# A helical minibinder against a Lachnospiraceae acylphosphatase

Target acylphosphatase: MANRKLIRQHMKITGRVQGVGFRYRARYAASNLGVTGWVKNEWDGSVALEAQGTIDQIDQMLKLINQSPYIQITWIDRKEVEISTCDTDFHIR

Starting minibinder: STEDRERRRADRDDNRRFYEPFTRYLRRRLREAGSQRARDAIRAEFRIFLAVLRMLDAEEARDEAAAQ

Predicted structure:
């Protein structure tokens, strides 16, 4: 069943995820997939990632990030949040 | 803010230190690849690597312009 519903997820991502190009790889993946939102390094060593798109687009974005041999994701806490009608691109914060 | 720019600069330095040696590594892997599928996968990773380096450079240029 193809999932074409637009959703928005807020994700807290832990592991070896800062200083290894996570934010920039995320922006690259989002641009190729049409995902909007933002990514930010958190001061506790995690990455906050908010992504808006179909669930397939968001999962493919995470897959592209996780294909990196230098990024090591140990945990993702994902929750749905309200859609933003103002999102037009994907930002590094 | 000055603190935000310094954090971004430190993060860029970490990313460059991590990514810059990969040019030689990826070229070696291309020479050693035994199949077209392996070469295509290595080329795809190389394109992402170069895109990341361009994004680091663009962010640096923006921050330097803002700092006067």
């Amino acid at each position: 069943m193809a999932n074409r519903k637009l959703i928005r997820q807020h994700m807290k991502i832990t592991g070896r995820v800062q200083g290894v190009g996570f934010r920039y790889r995320a922006r690259y993946a989002a641009s190729n997939l049409g995902v909007t939102g933002w990514v930010k390094n958190e001061w506790d060593g995690s990455v906050a990632l908010e992504a808006q798109g179909t669930i397939d687009q968001i999962d493919q974005m995470l897959k592209l990030i996780n294909q990196s041999p230098y990024i090591q994701i140990t945990w993702i806490d994902r929750k749905e949040v309200e859609i933003s009608t103002c999102d037009t691109d994907f930002h590094i914060r | 803010s000055t603190e935000d720019r310094e954090r971004r600069r430190a993060d860029r330095d970490d990313n460059r230190r991590f990514y810059e040696p990969f040019t030689r590594y990826l070229r070696r892997r291309l020479r050693e690849a035994g199949s077209q599928r392996a070469r295509d996968a290595i080329r795809a990773e190389f394109r992402i690597f170069l895109a990341v380096l361009r994004m680091l450079d663009a962010e640096e240029a923006r921050d330097e312009a803002a700092a006067q």

The site centred on a target helix carrying R23, Y24, R25, R27 and Y28, flanked by the G19–V20–G21 loop and the loop bearing P69 and Y70. The binder's first helix laid N15, F18, Y19 and F22 against these loops, while its D11 paired with target R23. Its second helix covered target Y24 and Y28 with I48, A51, V52, M55 and L56. At either end of that hydrophobic stripe, binder E45 formed a salt bridge with target R25, and binder E59 hydrogen-bonded to target Y24.

All structures and binding effects here were computed, not measured. Each step made substitutions in the parent, meaning the best binder so far.

## The Y70 loop and the central helix

The first step was F22S+F49H, and relative to the start it raised predicted affinity greatly. Binder S22 still lay against target Y70, as the phenylalanine had, and H49 reached the same ring where F49 had made no lasting contact. Binder F18 gained contact with target G21, whose backbone now hydrogen-bonded to binder Y19 in place of N15. A smaller residue at 22 may have let the helices settle around target Y70, though this step could not separate the substitutions. Both were carried forward.

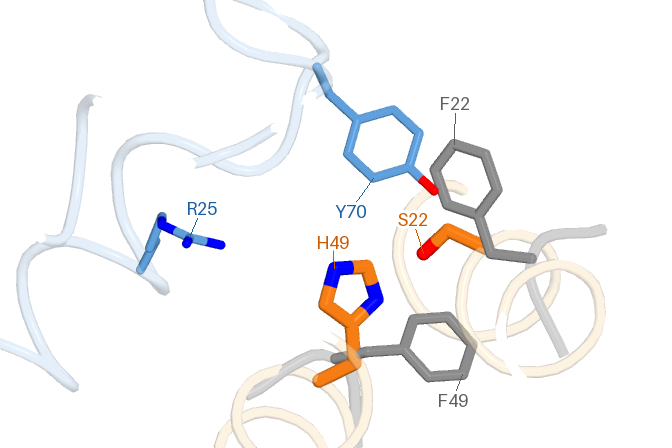
F22S+F49H beside target R25 and Y70, with old side chains in gray, new ones in orange and target residues in blue. The close-ups each come from a single predicted structure, whose polar contacts are dashed; a bond that most other predictions lack is treated as absent in the text.

L26K+M55G lowered modelled affinity, and the parent was kept. Binder M55 had rested on target R27 and Y28, whereas glycine only grazed target Y24 and R27. Binder K26 lost the leucine's slight touch on target Y70, and the pose shifted. Glycine both removes packing surface and tends to loosen a helix, but either substitution could have contributed.

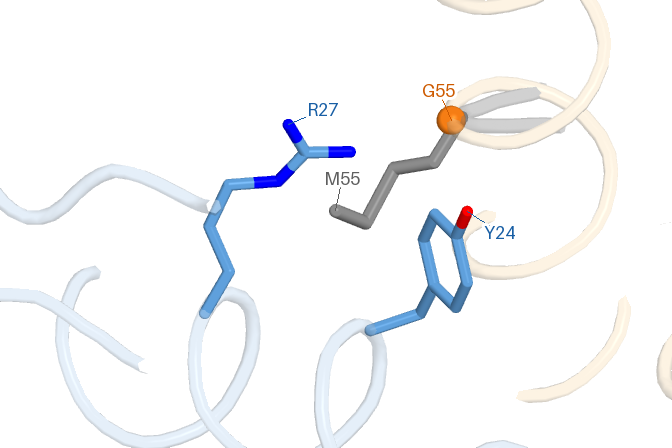
M55G with target Y24 and R27, the old binder laid onto the new pose.

For predicted binding, E45Y+M55Y was very harmful. In the parent, E45 paired with target R25 and touched P69, while M55 lay on the central helix. The variant could not be placed reliably, so its contacts were unknown. Losing the charge and exchanging a flexible chain for a broad ring were both plausible costs.

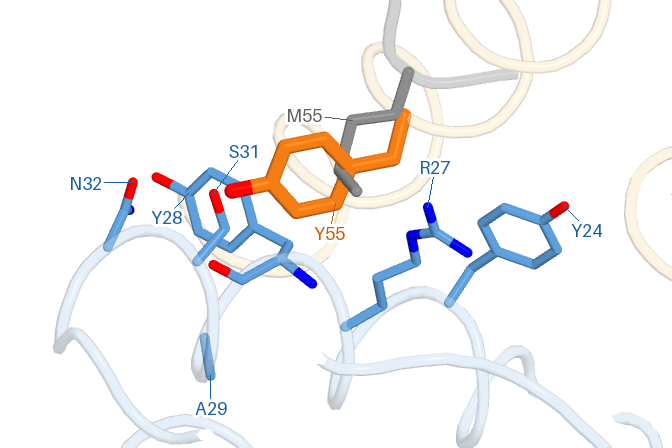
M55Y laid onto the parent's pose, with target Y24, R27, Y28, A29, S31 and N32.

Swapped into the same parent, I48L+L56K severely impaired computed binding. Binder I48 had sat against target R25 and Y28, and binder L56 against target Y24. Again no trustworthy pose emerged. Lysine would bring a positive charge into a hydrophobic stripe facing an arginine-rich helix, although the altered branching at 48 may also have mattered.

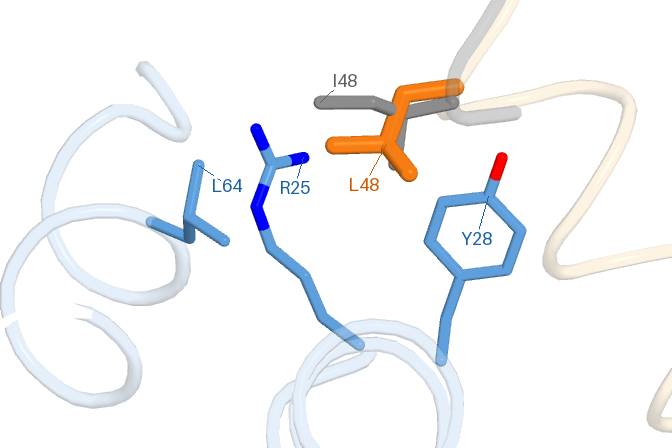
I48L with target R25, Y28 and L64.

Predicted binding after S22L was worse than the parent's, so serine stayed. Leucine still met target Y70, but binder E45 lost contact with target P69, and binder V52 with target Y28. This single substitution suggested that bulk at 22 disturbed the seating of the second helix.

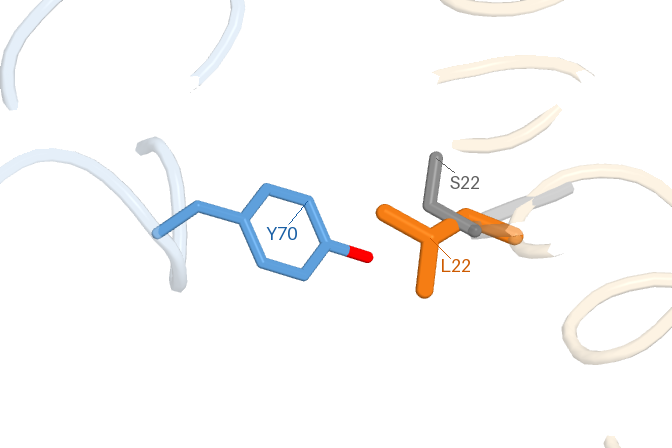
S22L beside target Y70.

The R12I+E45H variant was modelled as neither clearly stronger nor weaker, and it was not retained. Binder position 12 only brushed target Y24 with either side chain. H45 gave up the salt bridge to target R25 and the contact with P69, while the pose shifted and binder N15 regained its hydrogen bond to the target G21 backbone. The salt bridge therefore seemed dispensable here, perhaps because other contacts compensated.

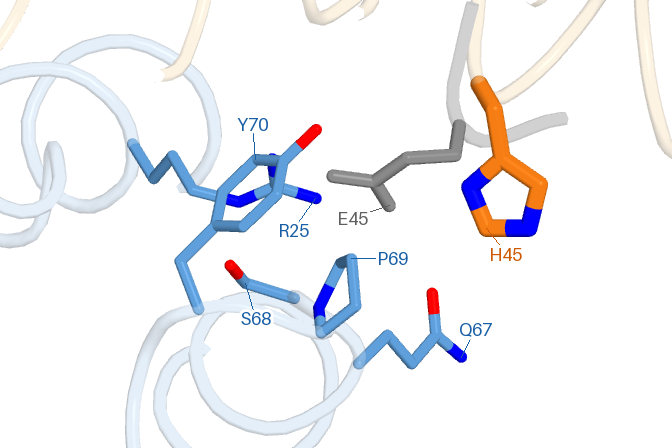
E45H with target R25, Q67, S68, P69 and Y70.

## Around target Y24 and Y28

Next came Y25H+L56V, which raised predicted affinity far above the parent's. Binder position 25 stayed at the fringe of target Y70. V56 preserved the leucine's contact with target Y24, and binder M55 now packed on that ring too. The shorter valine may have allowed a closer fit around the tyrosine, but the histidine's share was unresolved. This variant became the parent.

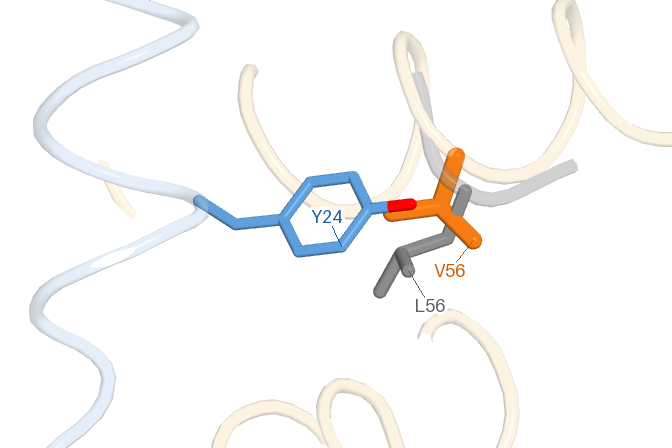
L56V beside target Y24.

Y19Q+I48F sharply lowered expected affinity. Binder Y19 had lain on target G21 and hydrogen-bonded to its backbone, and glutamine did neither. F48 kept the isoleucine's partners and reached further, to target A29 and L64, while binder H49 came away from target Y70. The wider reach at 48 either failed to offset these losses or helped cause them.

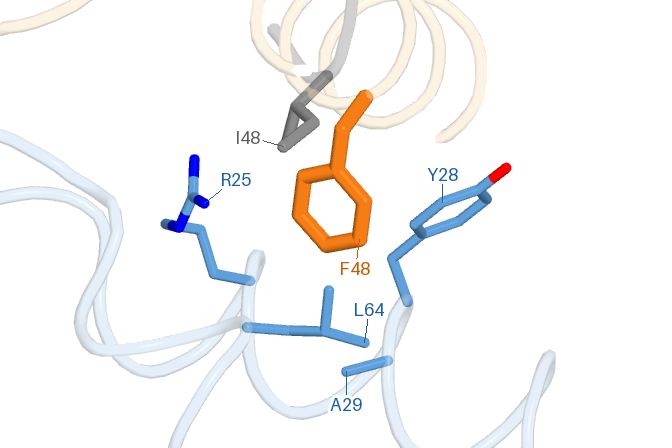
I48F with target R25, Y28, A29 and L64.

For modelled binding, N15A was beneficial, and it joined the parent. Alanine packed on target Y24 as asparagine had, while binder D11 gained contact with target I92 and binder E59 packed against target Y24. The asparagine had already lost its backbone hydrogen bond in the first step, so alanine probably removed a poorly satisfied polar group while also favoring the helix.

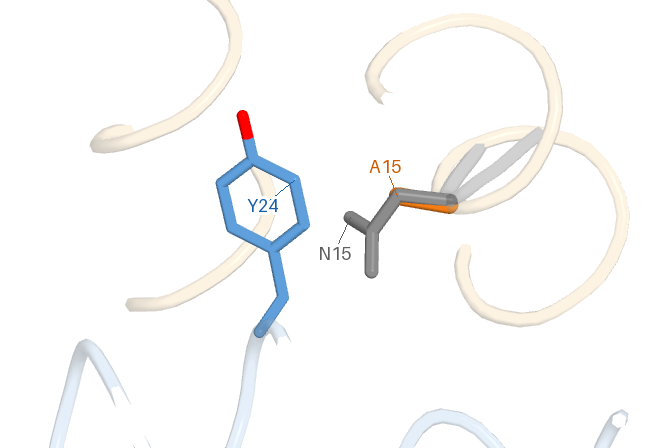
N15A beside target Y24.

Introduced into this new parent, R12M+L26H strongly impaired predicted binding. Methionine, like arginine, scarcely reached target Y24, and H26 lost the leucine's glancing contact with target Y70. Elsewhere, binder D11 left target I92, binder H49 left target Y70, and a salt bridge between binder D14 and target R23 disappeared. The slight contacts at the substituted positions did not explain so large a loss.

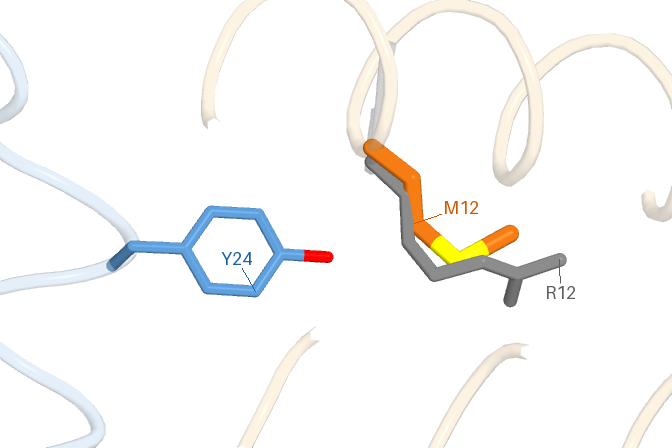
R12M beside target Y24.

## The G19–G21 loop and its neighbours

Computed binding after A15I+E45K was far worse than the parent's. Where alanine had met only target Y24, isoleucine also pressed on G19, V20 and G21. The pose shifted, and binder F18 lost target G21. Meanwhile binder K45 made no stable contact, replacing the acidic partner of target R25 with a like charge. Crowding at the loop and repulsion were both reasonable suspects.

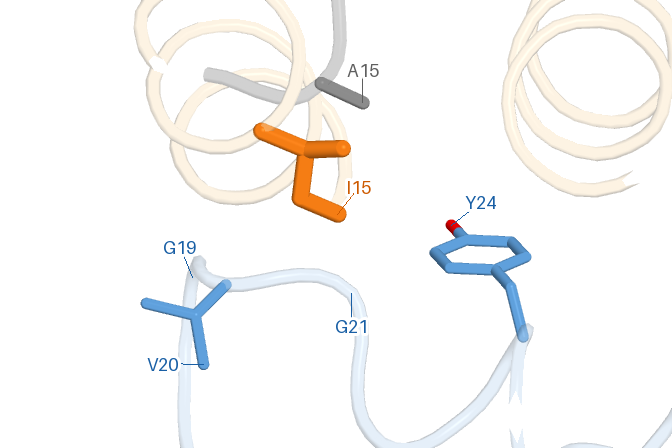
A15I with target G19, V20, G21 and Y24, the old binder laid onto the new pose.

Built from the same parent, the F18W variant was predicted to be the weaker binder. Tryptophan retained the contacts with target V20, G21 and Y70 and added a hydrogen bond to the target G19 backbone. However, binder D11 no longer packed on target I92, nor binder E59 on target Y24. Accommodating the larger ring apparently cost more than the new bond returned.

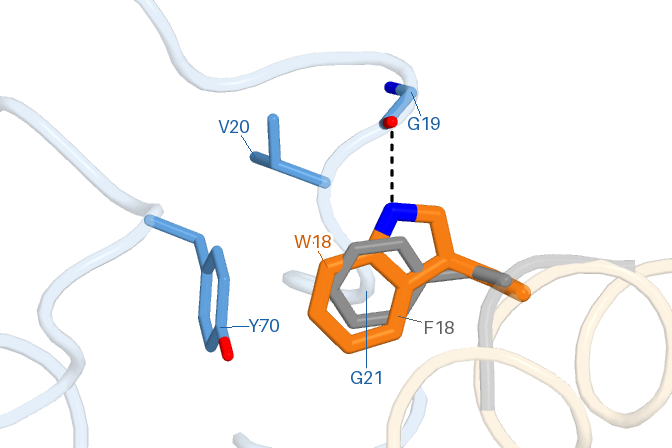
F18W with target G19, V20, G21 and Y70.

With Y19V+I48W, expected affinity fell far below the parent's. There was no dependable pose from which to read new contacts. Valine lacks the reach and hydroxyl that binder Y19 offered target G21, and tryptophan may have been too large for the isoleucine's place against target R25 and Y28.

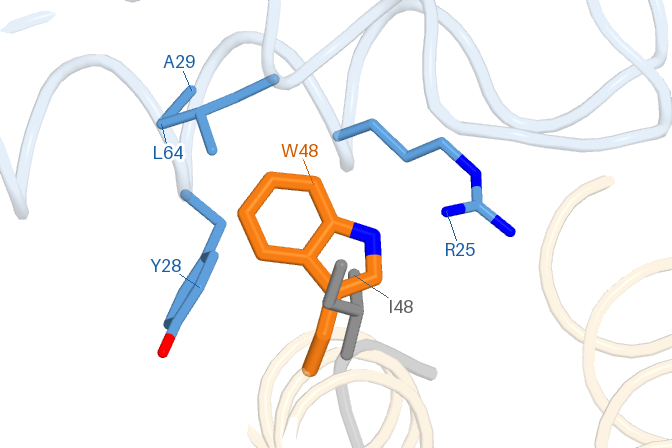
I48W with target R25, Y28, A29 and L64.

Y19F+F46I left predicted affinity about unchanged, and the parent stood. Binder F19 lost the backbone hydrogen bond but packed on target G21 and Y24, while binder position 46 remained out of steady contact. Binder S22 and H25 gained hydrogen bonds to target Y70, as binder D11 left target I92 and D14 lost its salt bridge. The ring at 19 thus seemed more important than its hydroxyl.

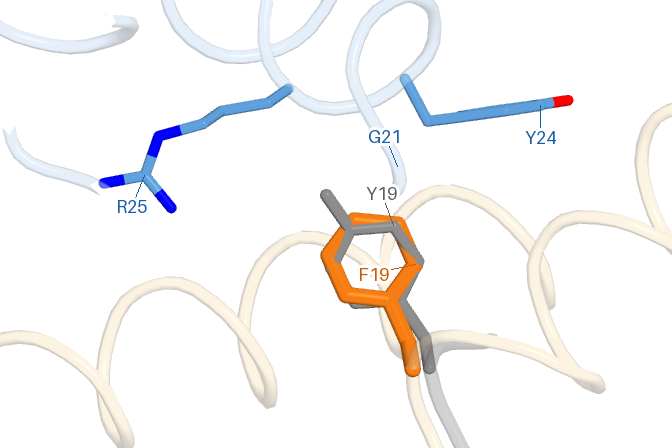
Y19F with target G21, Y24 and R25.

## The R25 and Y70 side of the site

For computed binding, I48Q was harmful. Glutamine kept the contact with target Y28 but no longer packed on target R25, which instead hydrogen-bonded to binder H49. An arginine's aliphatic stem offers a hydrophobic surface, and isoleucine probably suited it better than a polar amide did.

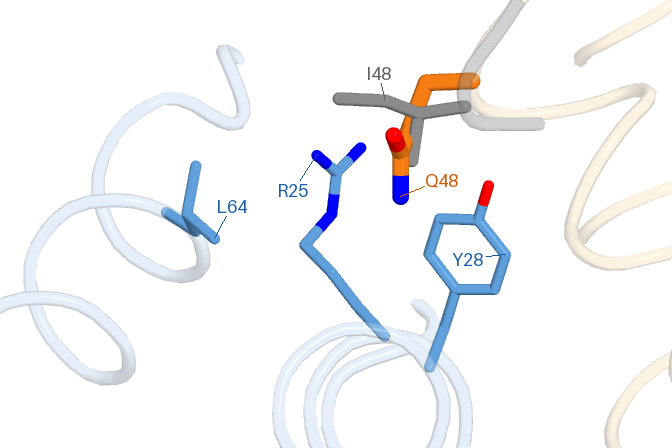
I48Q with target R25, Y28 and L64.

Placed in the parent, L26P impaired modelled binding. The leucine's faint contact with target Y70 vanished. Binder R7 picked up target I92 and R93, but binder D11 lost I92 and binder D14 lost its bridge to target R23. Since lysine and histidine at 26 had also appeared in poorer variants, leucine may have supported the binder's own fold, with proline carrying the added risk of kinking the helix.

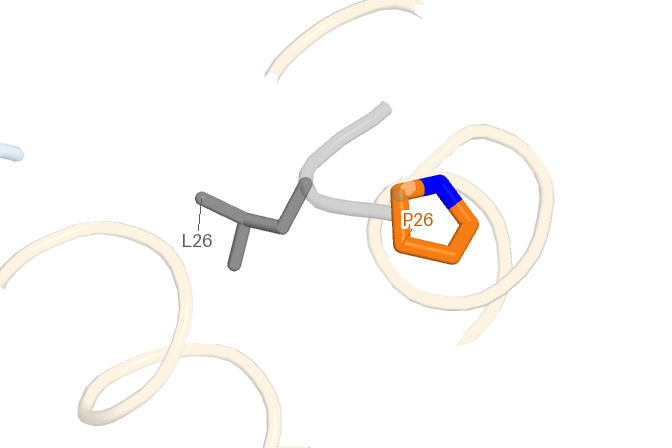
L26P, the old binder laid onto the new pose, with no target residue near enough to draw.

## The interface as a whole

The best design carried N15A+F22S+Y25H+F49H+L56V. It had a confidently modelled interface and was predicted to bind far better than the start.

Its sequence: STEDRERRRADRDDARRFYEPSTRHLRRRLREAGSQRARDAIRAEFRIHLAVLRMVDAEEARDEAAAQ

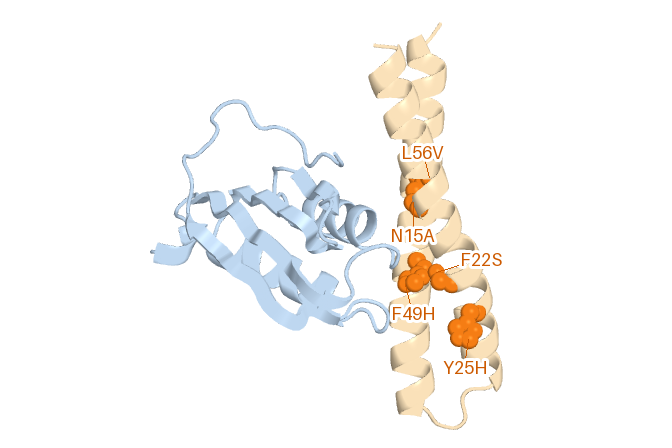
The whole final complex, with the target in pale blue, the binder in pale orange and side chains that differ from the start as orange spheres.

Against target Y24 and Y28, the predictions favored a hydrophobic stripe of moderate size: binder I48, A51, V52, M55 and V56. Isoleucine outperformed glutamine at 48 directly, whereas the evidence at 55 and 56 came from paired substitutions. Toward the target loops, they favored phenylalanine at binder 18, tyrosine or phenylalanine at 19, and small residues at 15 and 22, with H49 beside target Y70. Acidic residues bordered this core, binder D11 and D14 pairing with target R23, binder E45 with target R25, and binder E59 with target R27, though the E45 bridge appeared replaceable.

The predictions argued against extra bulk at binder 18 or 22, a polar residue at 48, and replacing L26. With less certainty, because the substitutions came in pairs, they also disfavored bulk at 15, losing the ring at 19, leucine or aromatics at 48, glycine or tyrosine at 55, and lysine at 45 or 56. Overall, compact side chains that preserved the fit of both helices fared better than larger ones that added contacts locally.